# Shaping an antibody Fv against a DUF2087 domain-containing protein

The binder covers a largely helical face of its target, a DUF2087 domain-containing protein, where charged side chains surround exposed aromatic ones and loops form the rim. All structures and outcomes here are computed predictions, untested by experiment.

Target: MEDNKMTESEMKFRDATIRNFFDKEGRLKSIPGQKKKKLVLLEHLISKLNAENQYTEKEINAFIKQYHDDFCTIRREFIVQGFMDREDNMYRINGREMWTKWEELK

Starting Fv: VH: QVQLLESGGKLVKPGGSLRLSCAASGFRFAINDMIWIRQAPGKGLEWISYIDNVGNSTIYADSLMGRFTISRDNAKNSLYLQMNSLRTEDTAVYYCARRGNPFGDGGGGYDSLDHWGQGTLVTVSS VL: DIVMTQSPLSLPVTPGEPASISCRSSQSLYNYYYGNVLEWYLQKPGQSPQLLIYLVSNRASGVPDRFSGSGSGTDFTLKISRVEAEDAGVYYCMQNLNRRVTFGGGTKVEIK

Predicted starting complex, target first:
Amino acid sequence: MEDNKMTESEMKFRDATIRNFFDKEGRLKSIPGQKKKKLVLLEHLISKLNAENQYTEKEINAFIKQYHDDFCTIRREFIVQGFMDREDNMYRINGREMWTKWEELK
Amino acid sequence: QVQLLESGGKLVKPGGSLRLSCAASGFRFAINDMIWIRQAPGKGLEWISYIDNVGNSTIYADSLMGRFTISRDNAKNSLYLQMNSLRTEDTAVYYCARRGNPFGDGGGGYDSLDHWGQGTLVTVSS
Amino acid sequence: DIVMTQSPLSLPVTPGEPASISCRSSQSLYNYYYGNVLEWYLQKPGQSPQLLIYLVSNRASGVPDRFSGSGSGTDFTLKISRVEAEDAGVYYCMQNLNRRVTFGGGTKVEIK
């Protein structure tokens, strides 16, 4: 139970990363090159979706495009990093146990 | 400057229908989830409905019994609430609110009800 | 739905004195990503509600430092260290754990 709580230091890193990579218009300035920061941003975008819902590819593309034009790259990263699964053109958000976790990276 | 402006509230008879609008300006409307909240005269705040930023996911308070429909048109920066089969207990001031970052940054950070409209009064009476 | 219970319902306060408002939720408001997702709103007379506090203890932009929030899990408190005339109104707590937000019943703060 307590092992799953994010530390204050981790929260500060997350918040600073998000603030640095989003502009005042709410757009993602660029996809971070550093894996740890990229995972923070991917996780943040996933947090904006409804975990109880399923999404078509068009719906996920439209969602991502509100933040960044390269929705194909971000959509692929959602799958590769375990945030989402795809079956029959439907996307669903995985339980956190499946995610590549930035907190575990050095 | 972020603004939300509700309109369409008026006197209607029980059983009637009414469509409320919420016009957004001063921010990228399509980045924010939106919520309708109402307040009956002299009463507290009651959440009514939620719609995600692209209009894909909608959720309603169980008490509405399917009588209301939330929608949005991001090209027109507008949020709507279609109210059908109106009852006297639906009499309230209706607010729209955005789920947005309390620091005013777009899609970054935690989302709260950081901006509310001024409300529009719906009166349901014979 | 998550039930939010506020106390007191009415709070007359002498200017310059402290005030404290309690909010309890029917279940834990802890979210792994954000922590406890509890917010406070003030509705001044004749106005729409405005955000005061988010994530238990963070003041929204422009909110004076006399407002402070605390708590965790199911028990939360809003404190005003020195109440001013402009603080009059109805205070609501709100849980933001999921898309189905719910409000407490409100606490009316009156300046005596």

Numbering is sequential along each chain. Binder residues are labelled heavy or light, and all others belong to the target. Each step modifies the parent, the best design so far.

## The heavy-chain loops and the target's Y55–Y67 surface

Step 1 makes the replacements heavy N53→S, N56→K and G104→Y. Heavy N53 grazes target F63, Q66 and Y67, heavy N56 rests on Y55 and E59, and heavy G104 has no steady contact. Together the replacements are predicted to tighten binding greatly, and the variant becomes the parent. Heavy K56 lies against target N53 and Y55, hydrogen-bonds to the Q54 backbone and forms a salt bridge with E59. Heavy Y104 meets R19, while heavy S53 holds no contact. The charge pair and added aromatic surface may both help.

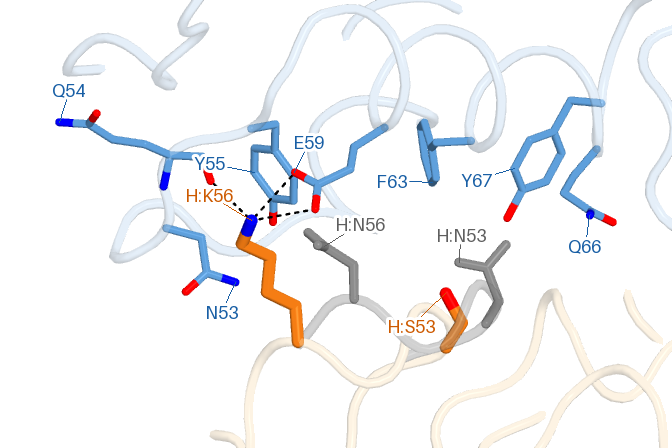
Heavy N56→K and N53→S near target Y55, E59 and F63, with old side chains gray, new ones orange and target residues blue. Dashes in these pictures mark polar contacts in a single prediction; the discussion ignores those that don't recur across predictions.

Step 2 tries heavy I31→Y, where isoleucine sits against target Q66 and Y67. In the model, this looks like a large setback. The tyrosine reaches G26 and bonds to the Q66 backbone but leaves Y67, and heavy R28 loses its backbone partners at E25 and Q66. The ring probably displaces its neighbour.

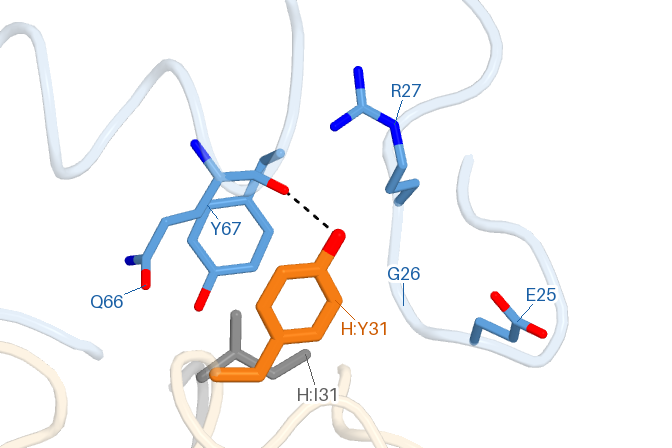
Heavy I31→Y beside target G26, Q66 and Y67.

Step 3, heavy K56→M, replaces the lysine paired with target E59. The variant is predicted to bind far less tightly than the parent. Methionine touches Y55 and E59, but the salt bridge and Q54 hydrogen bond disappear and the pose shifts. In this parent, those polar links may steady the loop.

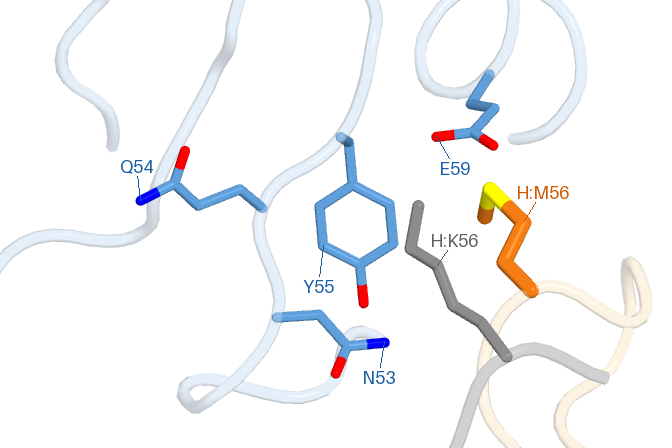
Heavy K56→M beside target Q54, Y55 and E59.

Step 4 combines heavy R28→N, K56→R and S57→G. Heavy R28 bonds to target E25 and Q66, heavy K56 spans N53 to E59, and heavy S57 touches N50. The combination greatly loosens predicted binding. Heavy R56 keeps the lysine's polar links but not its packing, while heavy N28 and G57 only brush the target. Keeping the salt bridge is apparently not enough.

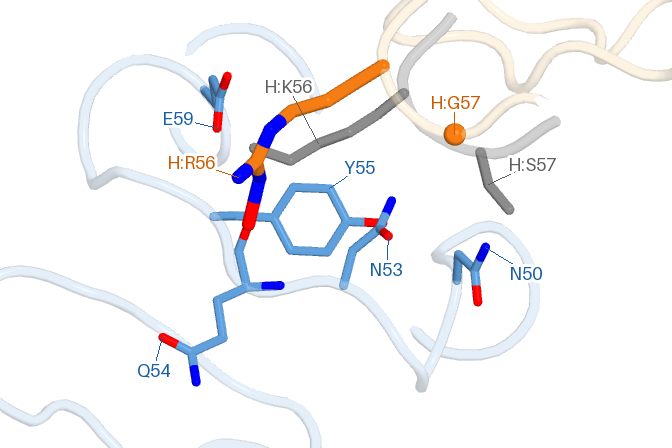
Heavy K56→R and S57→G near target N50, Y55 and E59.

Step 5 introduces heavy I31→H, heavy D52→S and light Y32→H. The old residues respectively touch target Q66 and Y67, bond to N50, and lie across N4, K5, M6 and R96 while bonding to E103. The computed result looks far worse. No reliable pose emerges, so the cause cannot be traced.

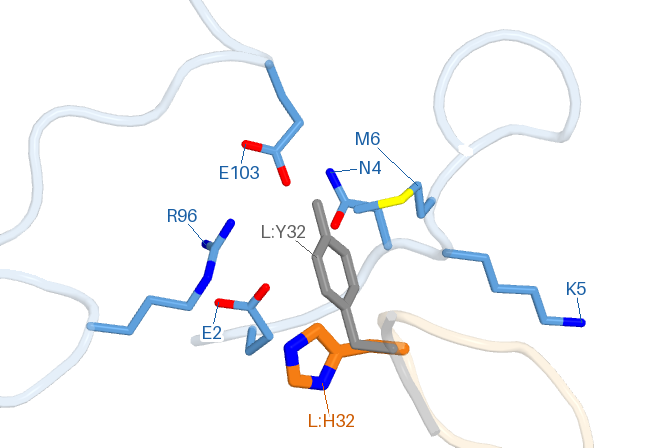
Light Y32→H, laid onto the parent's pose, near target K5, R96 and E103.

Step 6 makes heavy S53→I, V54→I and K56→V. The serine has no steady contact, the valine grazes target F63, and the lysine pairs with E59. This variant is expected to bind more tightly and becomes the parent. Heavy I53 now covers F63, Q66 and Y67, heavy I54 meets E59, A62 and F63, and heavy V56 rests on Y55 and E59. Branched nonpolar side chains suit exposed aromatic rings, and their combined packing probably outweighs the lost salt bridge.

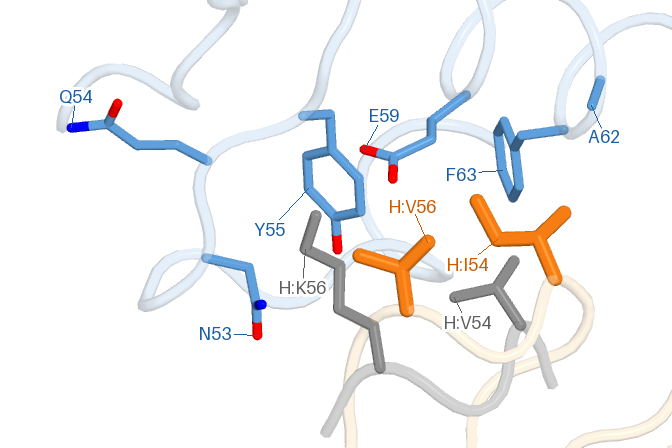
Heavy K56→V and V54→I against target Y55, E59, A62 and F63.

Step 7, heavy A30→L, enlarges a residue that just reaches target Q66. Built into the parent, it sharply weakens predicted binding. Leucine presses on Q66, and heavy R28 loses its bond to that side chain. Crowding is plausible, though the contacts hardly explain so large a loss.

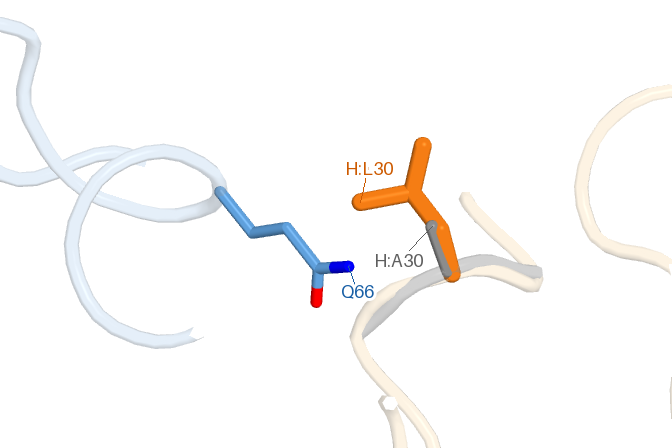
Heavy A30→L beside target Q66.

Step 8 tests heavy R28→W. The arginine lies on target E25 and the like-charged R27 and bonds to Q66. The prediction looks essentially unchanged, and the parent stays. Tryptophan also lies on E25 and R27, and its backbone bonds to E25. Relief of charge repulsion may offset the lost Q66 bonds.

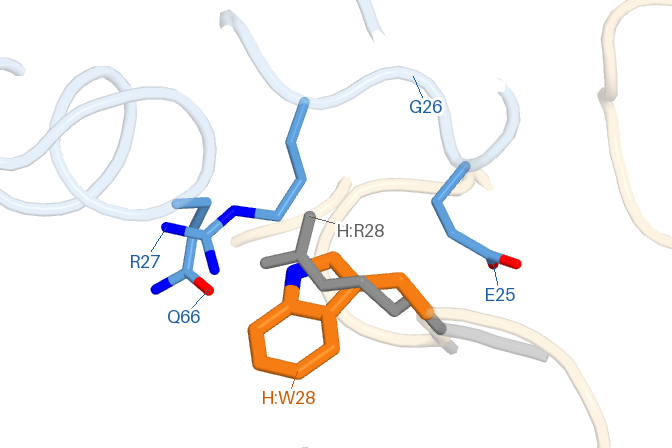
Heavy R28→W near target E25, R27 and Q66.

## The light-chain contacts and their heavy-chain partners

Step 9 combines heavy I53→H, light Y33→D and light Y34→E. The isoleucine covers target F63, Q66 and Y67, light Y33 touches M6, E43 and R14, and light Y34 leans on R14. The variant is predicted to bind far more weakly. The modelled pose changes, placing heavy H53 by S47 and K48 and leaving the acids barely in reach of A62, K65 and F71. Losing nonpolar surface on both chains probably unseats the Fv.

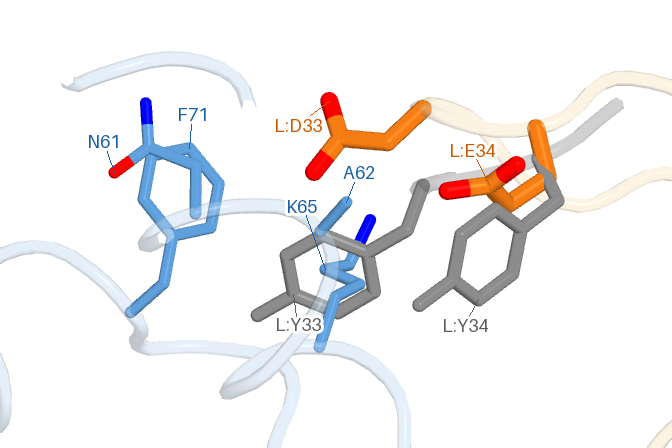
Light Y33→D and Y34→E, with the parent laid onto the new pose, near target A62, K65 and F71.

Step 10 makes heavy I53→V, light Y32→D and light R99→T. Heavy I53 occupies the target's F63 patch, light Y32 spans N4 to M6, R96 and E103, and light R99 bonds to the S47 and L49 backbone. Predicted binding falls steeply, with no dependable pose. As in step 5, light Y32 is among the residues replaced, which suggests a role for its ring without proving one.

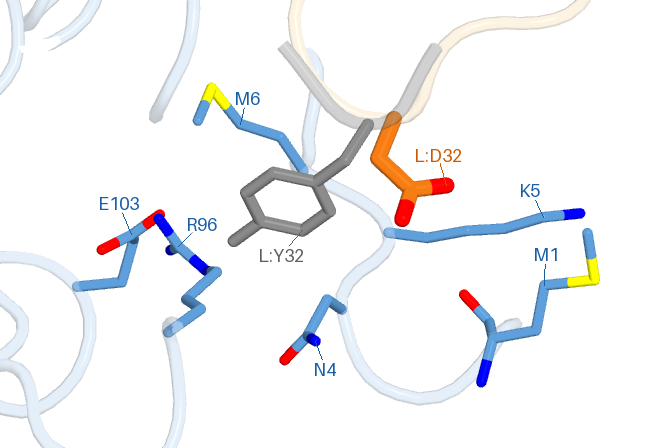
Light Y32→D near target K5, M6, R96 and E103.

Step 11 introduces heavy I31→F, light Y30→D and light Y34→E, whose original residues touch target G26, Q66 and Y67, then K5, then R14. By prediction, this looks much poorer. The Fv docks differently, with heavy F31 on M6, light E34 bonding to N50 and Y55, and light D30 unengaged. Neither acid pairs with the basic residue its tyrosine touched, so charge alone seems a poor substitute for packing.

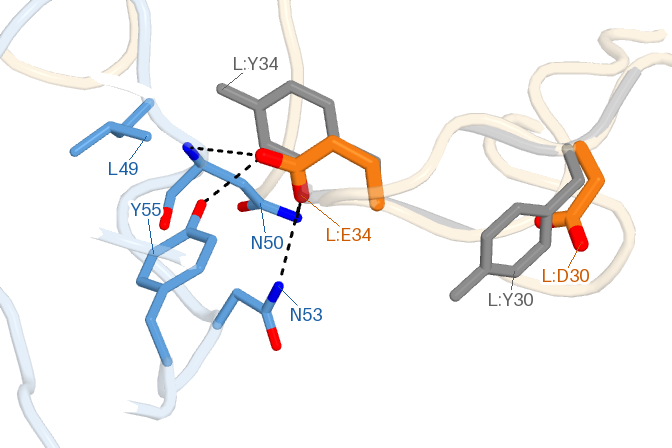
Light Y34→E and Y30→D, with the parent laid onto the new pose, near target N50 and Y55.

## CDR-H3 and the neighbouring loops

Step 12 combines heavy I54→V, S57→N and Y104→R. Heavy I54 touches target E59, A62 and F63, heavy S57 bonds to N50 and N53, and heavy Y104 now lacks a steady contact. The variant is expected to bind much less tightly. Heavy V54 loses A62, heavy N57 keeps only N50, and heavy R104 finds no partner. These losses may add up, despite a new salt bridge from heavy D105 to R19.

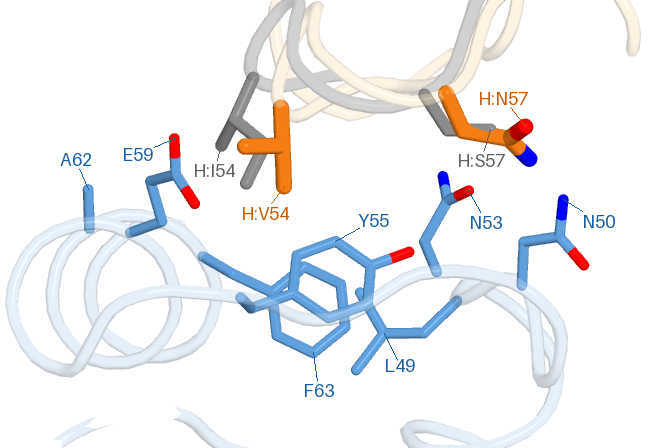
Heavy I54→V and S57→N near target N50, N53, A62 and F63.

Step 13, heavy Y110→A, trims a side chain with no steady target contact. The replacement tightens predicted binding and is carried forward. Alanine makes no contact either, but heavy N101 now bonds to target K48, heavy F103 meets H44 and heavy Y104 meets G26. Removing the ring probably lets CDR-H3 settle onto the target, although light-chain contacts with M6 and R14 are lost.

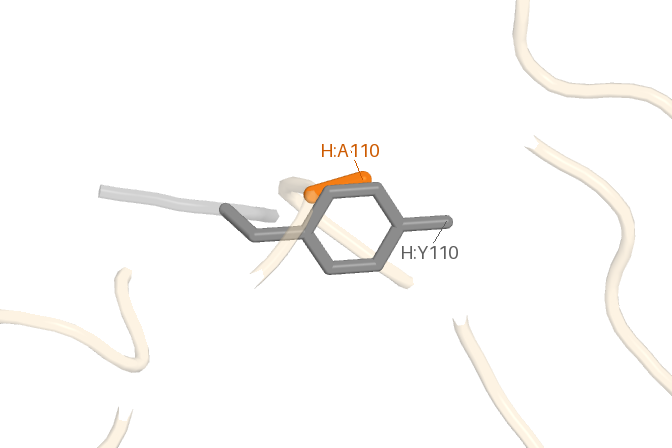
Heavy Y110→A, with no target residue close enough to be drawn.

Step 14 tries light Y34→V, where tyrosine now only skims target R14 and S47. The computed outcome looks like a draw, and the parent stays. Valine still skims R14. Heavy D111 loses its salt bridge to K48 while heavy Y104 gains a hydrogen bond there, so such exchanges may cancel.

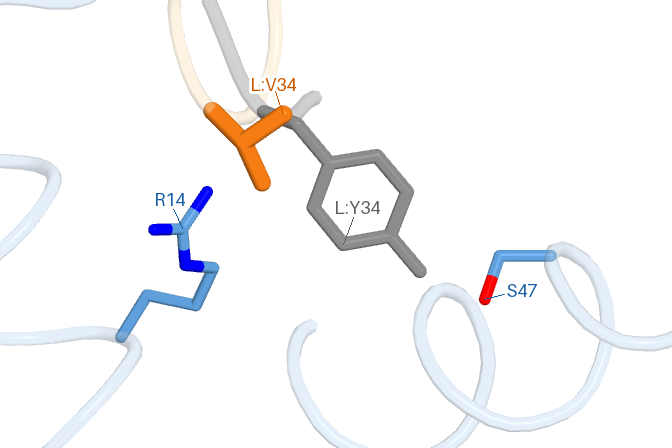
Light Y34→V near target R14 and S47.

## CDR-H2 beside the target's N50 loop

Step 15 makes heavy D52→I, heavy S57→A and light Y30→K. The aspartate grazes target Y55, the serine bonds to N50 and N53, and the tyrosine rests on K5. The variant is predicted to bind less tightly than the parent. Heavy I52 meets L49 and N50, heavy A57 touches N53 without a hydrogen bond, and light K30 holds nothing. Heavy I53 and I54 lose Q66 and A62, suggesting that the loop slides.

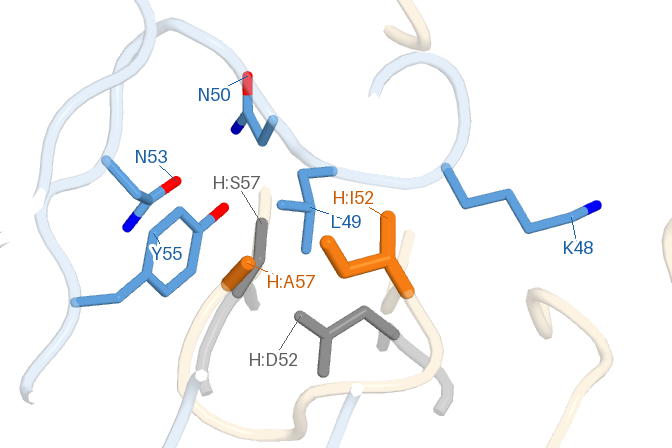
Heavy S57→A and D52→I near target L49, N50 and N53.

Step 16 tests heavy D52→V alone, again replacing the residue that grazes target Y55. It greatly loosens predicted binding. Valine hardly reaches K48 and N50, heavy D111 loses K48, and heavy I53 and I54 again lose Q66 and A62. The aspartate may position the loop despite touching so little.

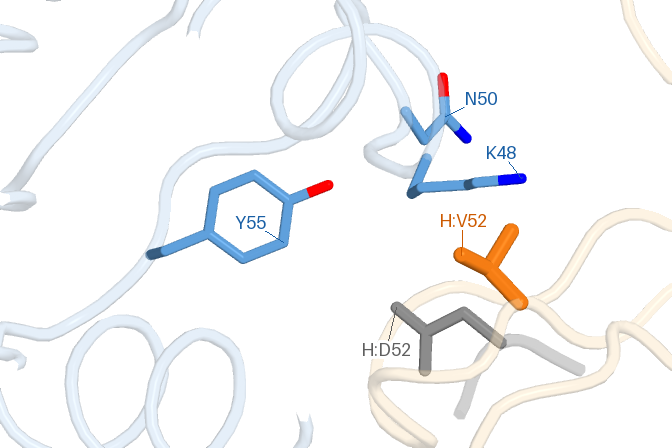
Heavy D52→V near target K48, N50 and Y55.

## The complete interface

The best design comes from step 13 and carries heavy N53→I, V54→I, N56→V, G104→Y and Y110→A. It is predicted to bind far better than the starting Fv, in a confidently modelled pose.

Final Fv: VH: QVQLLESGGKLVKPGGSLRLSCAASGFRFAINDMIWIRQAPGKGLEWISYIDIIGVSTIYADSLMGRFTISRDNAKNSLYLQMNSLRTEDTAVYYCARRGNPFYDGGGGADSLDHWGQGTLVTVSS VL: DIVMTQSPLSLPVTPGEPASISCRSSQSLYNYYYGNVLEWYLQKPGQSPQLLIYLVSNRASGVPDRFSGSGSGTDFTLKISRVEAEDAGVYYCMQNLNRRVTFGGGTKVEIK

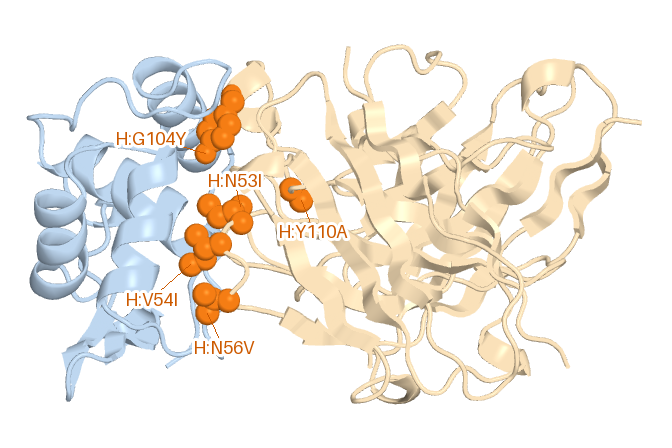
The final complex, with the target pale blue, the binder pale orange and changed side chains as orange spheres.

The predictions favor branched nonpolar side chains at heavy 53, 54 and 56, taken as a group, over target Y55, A62, F63 and Y67. Beside them, they favor keeping heavy D52 and the hydrogen-bonding heavy S57. A small residue at heavy 110 appears to let heavy F103 and Y104 lie against the target near H44, while heavy N101 and D111 engage K48. Light Y30, Y32 and Y33 supply aromatic packing and light R99 bonds to target backbone, though none is tested alone.

Heavy 28 tolerates tryptophan and light 34 tolerates valine. The predictions argue against added bulk at heavy 30 or 31, nonpolar replacements at heavy 52, and combinations that trade the light-chain tyrosines for charged residues.